Engineer: How does a minibinder grip a surface of exposed strands and loops, where hydrophobic side chains lie among polar groups that must give up water to make contact? The target is an SH3 domain-containing protein from Microbacteriaceae.

Target sequence: MRRATLTHTYQSPTGSPLQLRRGDTVHVGSADHPRPGFEFVLTADGHGWVPTRHLTNDRPAAVIRFAYDTTELDATIGDRITVIVDDPHVGQSWCRTPDGREGWLPRDILG

Starting binder: MLKLLEKLAKKILEKEAKEADKGSEIKQETSNLKGKKLVVGEIKPKKSKEIIYYVFQLTEKNGVLILTVIAATPDGSSKKKTYEVKPEDLQ

Computed backbone of the complex, before any changes:
Amino acid sequence: MRRATLTHTYQSPTGSPLQLRRGDTVHVGSADHPRPGFEFVLTADGHGWVPTRHLTNDRPAAVIRFAYDTTELDATIGDRITVIVDDPHVGQSWCRTPDGREGWLPRDILG
Amino acid sequence: MLKLLEKLAKKILEKEAKEADKGSEIKQETSNLKGKKLVVGEIKPKKSKEIIYYVFQLTEKNGVLILTVIAATPDGSSKKKTYEVKPEDLQ
Repeated sequence: MRRATLTHTYQSPTGSPLQLRRGDTVHVGSADHPRPGFEFVLTADGHGWVPTRHLTNDRPAAVIRFAYDTTELDATIGDRITVIVDDPHVGQSWCRTPDGREGWLPRDILG
Repeated sequence: MLKLLEKLAKKILEKEAKEADKGSEIKQETSNLKGKKLVVGEIKPKKSKEIIYYVFQLTEKNGVLILTVIAATPDGSSKKKTYEVKPEDLQ
């Protein structure tokens, strides 16, 4: 784990975060959005962005291949955070704030 | 119960598409997501680049049918509404 200071403010992610497990079935949105490496998925419990590599190729319903939490953090420039896991395939890192919140942040704003 | 869910979803999607803009395209799929039978709807407004997604679920609590509707967009906005389904809707 390492500490970083945010170089930019990151706006609040919206939606209902999902904790997806291997074998979960999700609906993949029929139109790709310009978020490289991700798909927009929907379930009864919420929606969010999931790396394409975490999904089977089936459409419009796909199966989760690897567990994934879609939670994204809000963060303010200058915030000190702990970087826990890097995901370079999609340019994100799973982070923890000093107040204990966890979620994804873009790697390019981590100083 | 699935036929009712599909009927209710269709009515709501048609209303939402009309309110979105003239000529909006509607798609509706019945699906088994995370072990639950659901209807997923998509509205593509003619004048917008962004598809609006809907998830419809019908559940029962204490003999009352509850329709849950989630509307979401890929930019992350969402709304959830619940409706008590009245006996006249069961026909």

Analyst: It has to cover the nonpolar patches while giving buried polar groups new partners. Every structure and effect here is predicted, and none is measured. Each mutant is compared with the reference, the best design so far.

Engineer: What's the likely effect of Q57K with P74T in the binder?

Analyst: Likely no real change. Position 57 only grazes target A44 either way. In the loop, threonine loses proline's contact with target H33 but keeps F40, W49 and the backbone hydrogen bond to W49, so proline's ring seems dispensable.

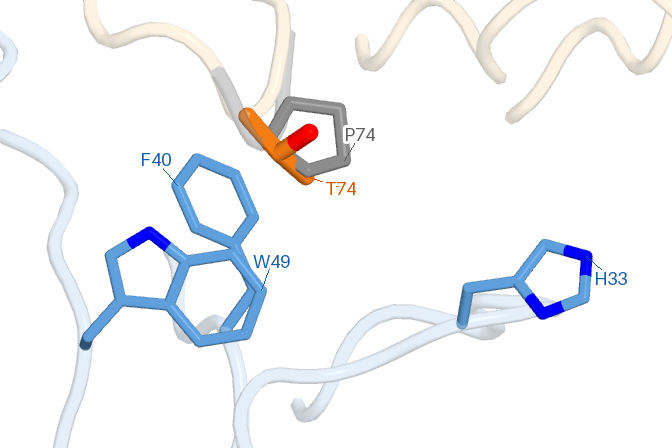
P74T beside target H33, F40 and W49, with the old side chain gray, the new one orange and target residues blue. Dashes in these pictures mark polar contacts in a single prediction; the description keeps to bonds found in a majority of the models.

Engineer: Statement: E42Q with Y53E would impair recognition of the target. True?

Analyst: True, predicted recognition is greatly impaired, and no reliable bound arrangement emerges. Binder E42 hydrogen-bonds to target H27 and S30, while Y53 covers target G29, F40 and L42. A carboxylate on that nonpolar patch is plausibly costly, though either substitution could be responsible.

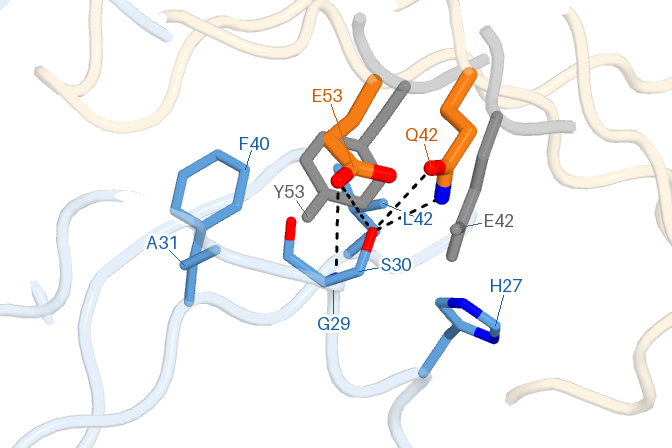
Y53E and E42Q with target H27, G29, S30, A31, F40 and L42.

Engineer: Might the L33N, I70F mutant be expected to bind more poorly?

Analyst: No; binding should be similar. On the first strand, L33 lies against target T25, V26 and H27; asparagine instead touches T43 and hydrogen-bonds to the backbone of T25 and A44. F70 reaches target G46 and H47, where isoleucine only skimmed A44, but binder P74 loses its hydrogen bond. Gains and losses may cancel.

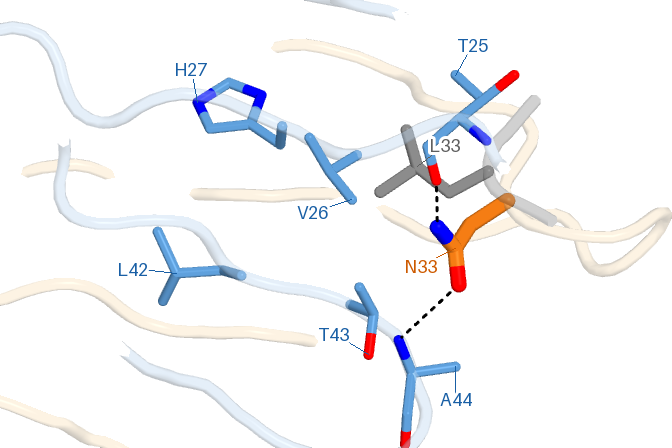
L33N with target T25, V26, H27, L42, T43 and A44.

Engineer: Briefly: L33N alone and binding?

Analyst: No appreciable predicted effect. Asparagine makes the same backbone bonds, which apparently compensate for leucine's lost packing. This also suggests that I70F added little.

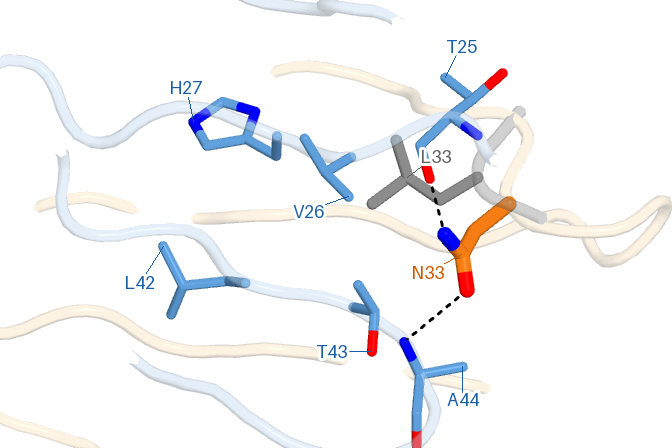
L33N alone, with target T25, V26, H27, L42, T43 and A44.

Engineer: How is the thermodynamic favourability of binding affected by L33I with K34E?

Analyst: It is essentially unaffected in the prediction. Isoleucine touches target H27 and T43. The loop's K34 had a salt bridge to target D45; glutamate puts like charge there but pairs its backbone with target T25. Binder I70 and S78 gain contacts with target A44 and S16, perhaps offsetting the repulsion.

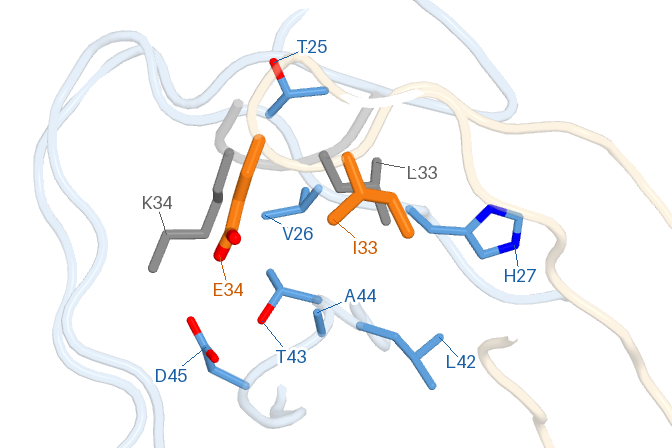
L33I and K34E near target T25, H27, T43 and D45.

Engineer: What's the likely effect of L38K with D75P?

Analyst: Likely a large loss in binding, with no dependable placement on the target. L38, on the second strand, rests against target A44, whereas D75 hardly reaches target T14. Lysine could bury a charge, or proline could distort its loop; the pair can't separate these.

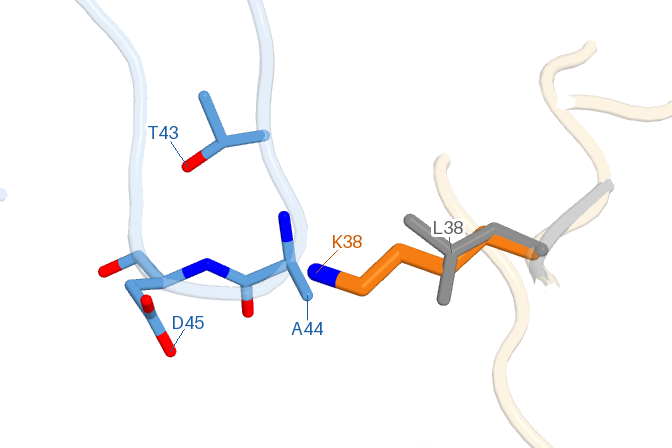
L38K laid onto the earlier design's pose, by target T43, A44 and D45.

Engineer: Statement: E29F would impair recognition. True?

Analyst: Not true; predicted recognition improves. Glutamate on the first strand only brushed target P60, while phenylalanine lies against both P60 and H27. Histidine and proline rings suit an aromatic face, which probably explains the gain. Binder I51 also picks up target S30. This mutant becomes the reference.

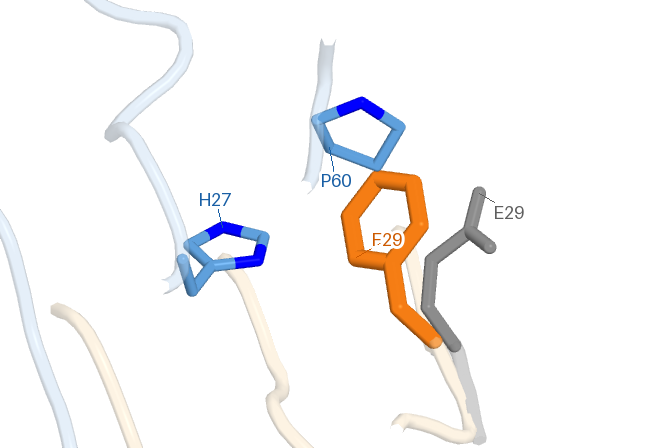
E29F beside target H27 and P60.

Engineer: Might the F29W, E42H mutant be expected to bind more poorly?

Analyst: Yes, poorer binding is expected. Tryptophan retains target H27 and P60, but histidine drops glutamate's hydrogen bonds to target H27 and S30. Binder I51 and Y53 also lose target A31, and S78 its bond to H47. That points toward position 42, without proving it.

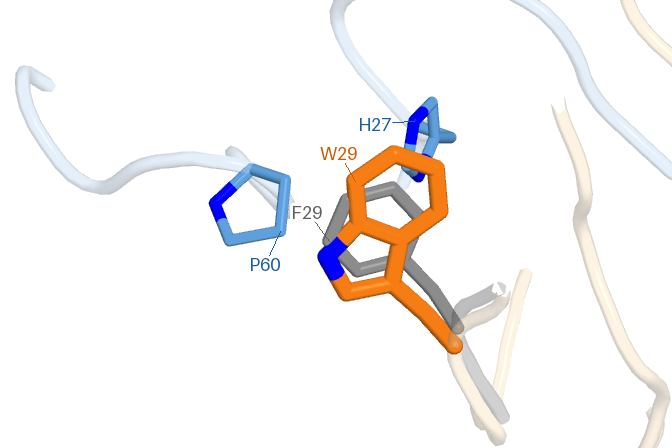
F29W beside target H27 and P60.

Engineer: Briefly: F29M with E42A, and binding?

Analyst: They impair it severely in the prediction. Methionine keeps target P60 but loses H27, and alanine cannot replace glutamate's hydrogen bonds. Binder I51 and Y53 lose contacts on the target's S30–A31 loop, although P74 gains A31. Both substitutions remove an H27 partner, which may compound the damage.

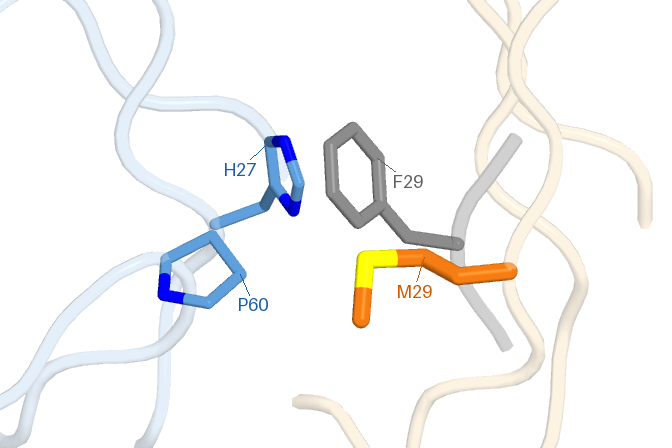
F29M beside target H27 and P60.

Engineer: How is the thermodynamic favourability of binding affected by L38M?

Analyst: It is predicted to go down. Both side chains touch target A44, so the contacts don't explain it. Branched leucine may fit better than flexible methionine. The E29F design remains the reference.

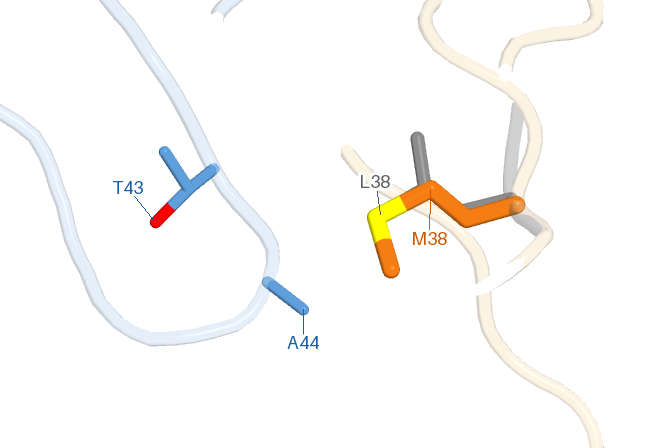
L38M near target T43 and A44.

Engineer: What's the likely effect of P74A?

Analyst: Likely no real change. Alanine keeps proline's contacts with target F40 and W49 and makes a backbone hydrogen bond to W49, while binder S78 loses its bond to target H47. As with threonine, a compact residue seems sufficient.

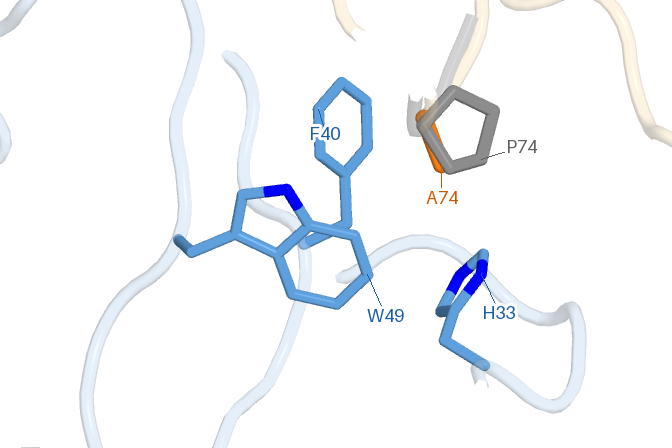
P74A beside target H33, F40 and W49.

Engineer: Statement: Y53F with T73I would impair recognition. True?

Analyst: Not true; predicted recognition stays steady. Phenylalanine still covers target G29, F40 and L42, but lacks the hydroxyl that bonded to the S30 and A31 backbone. Position 73 goes from grazing target F40 to no lasting contact. The ring may matter more than the hydroxyl, though new salt bridges, binder K44 to target D32 and binder D75 to target R35, could mask a cost.

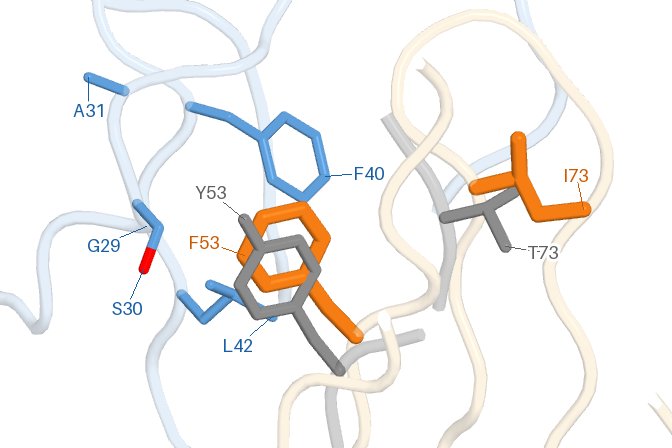
Y53F and T73I with target G29, S30, A31, F40 and L42.

Engineer: Might the L38Y, E42L mutant be expected to bind more poorly?

Analyst: Yes, far poorer binding is expected, and the modelled complex becomes uncertain. Tyrosine may crowd target A44, where leucine sat, and leucine at 42 cannot hydrogen-bond to target H27 or S30. Either could account for it.

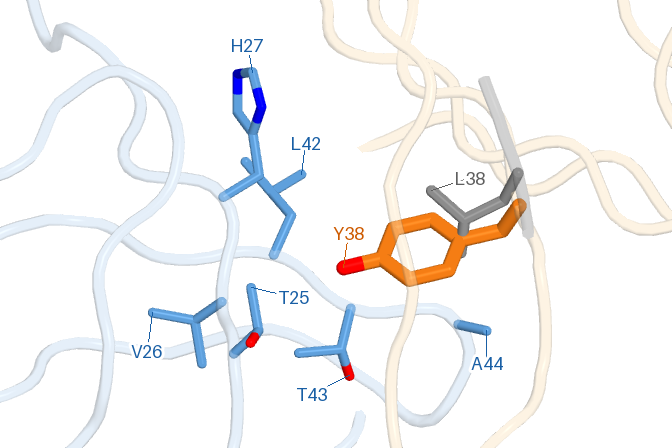
L38Y with target T25, V26, H27, L42, T43 and A44.

Engineer: Briefly: K34T with E42Y, and binding?

Analyst: They impair it, as modelled. Threonine bonds to the target's T25 backbone but gives up lysine's D45 salt bridge and its contacts with D24 and T43. Tyrosine bonds to target H27 and the V28 backbone, yet abandons S30, and binder I51 and Y53 again lose contacts on that loop. Holding H27 alone may be insufficient.

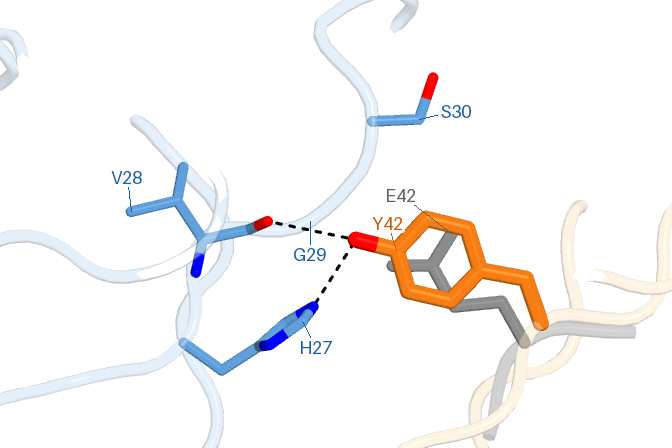
E42Y with target H27, V28, G29 and S30.

Engineer: How is the thermodynamic favourability of binding affected by L33I alone?

Analyst: It should be about unchanged. Isoleucine keeps leucine's contacts with target T25, V26 and H27 and adds T43. Binder K34 gains a salt bridge to target D24, while S78 loses its bond to H47. Position 33 appears accommodating.

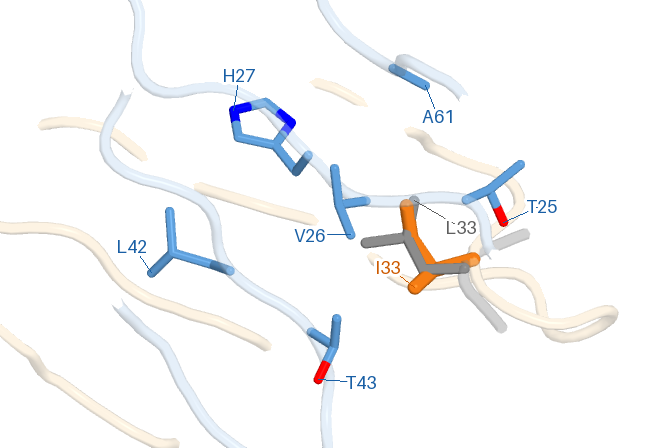
L33I with target T25, V26, H27, L42, T43 and A61.

Engineer: What's the likely effect of K34N with Q57F?

Analyst: Likely a gain in binding, and this becomes the reference. Asparagine stays against target D24 and hydrogen-bonds to both the side chain and backbone of T25, although binder positions 34 and 36 lose their salt bridges to target D45. Phenylalanine, like glutamine before it, touches target A44, but offers a more hydrophobic surface. Either substitution, or both, could supply the gain.

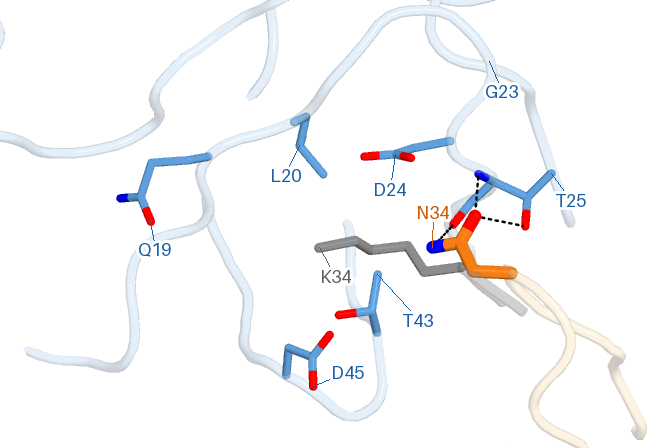
K34N near target D24, T25, T43 and D45.

Engineer: Statement: Y83K would impair recognition. True?

Analyst: Not true; predicted recognition holds steady. Neither side chain on this fifth strand keeps any contact with the target, so little effect is unsurprising.

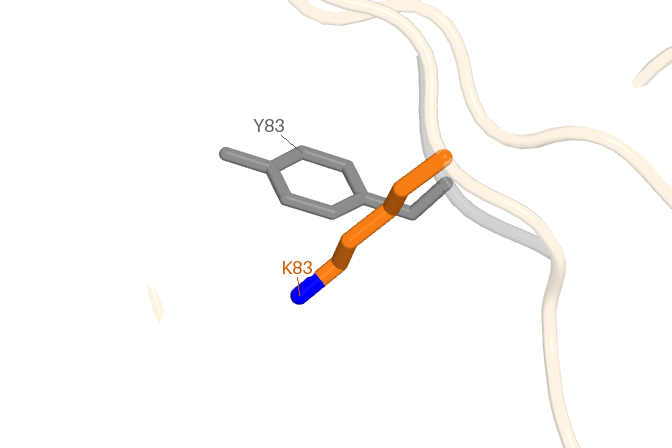
Y83K, with no target residue close enough to draw.

Engineer: Might the V40N, E42M mutant be expected to bind more poorly?

Analyst: Yes, much poorer binding is expected, without a trustworthy bound structure. Binder V40 leans on target H27, and E42 bonds to H27 and S30. The pair makes a nonpolar contact polar and a polar one nonpolar, plausibly mismatching both.

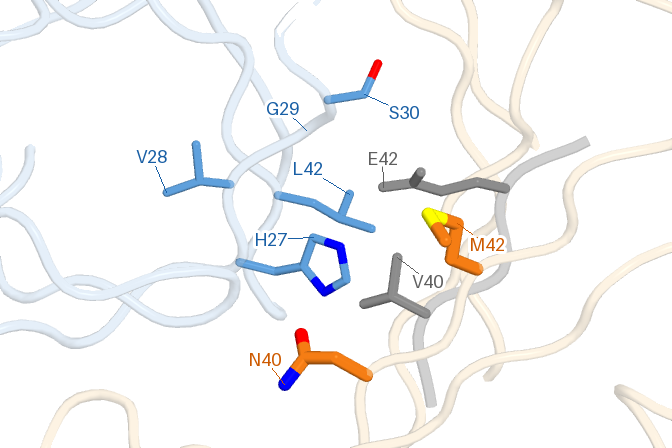
E42M and V40N with target H27, V28, G29, S30 and L42.

Engineer: Which design comes out best overall?

Analyst: The one carrying E29F, K34N and Q57F. It is predicted to bind far better than the start, with a confidently modelled interface.

Final binder: MLKLLEKLAKKILEKEAKEADKGSEIKQFTSNLNGKKLVVGEIKPKKSKEIIYYVFFLTEKNGVLILTVIAATPDGSSKKKTYEVKPEDLQ

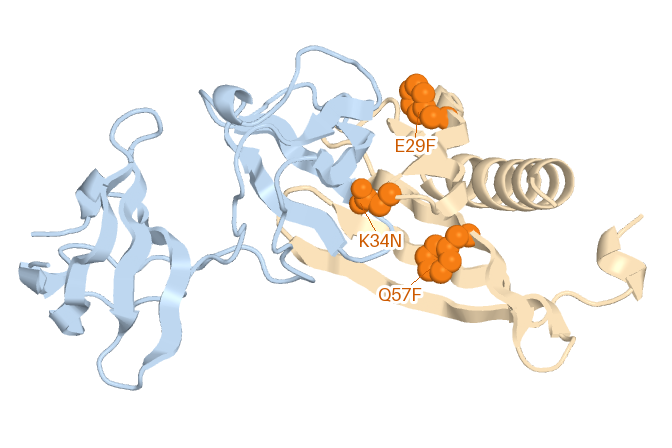
The final complex, with the target pale blue, the binder pale orange and side chains that differ from the start as orange spheres.

Engineer: So what does this target want from a binder?

Analyst: The predictions favor nonpolar cover around a polar anchor. Target H27 is central, met by aromatic F29, which also reaches P60, by V40, and by E42, which also bonds to S30. Every mutant replacing E42 fares worse, though each carries another substitution.

They also favor an aromatic ring at binder 53 over target G29, F40 and L42, and leucine at 38 against target A44. N34 bonding to target T25 and F57 beside A44 are supported as a pair, while salt bridges to D45 appear expendable. Position 33 accepts leucine, isoleucine or asparagine, and 74 accepts proline, alanine or threonine against target F40 and W49.

The substitutions to avoid are methionine at 38 and, with the blame less certain, charge or bulk at 38, charge at 53, and anything that removes E42's hydrogen bonds.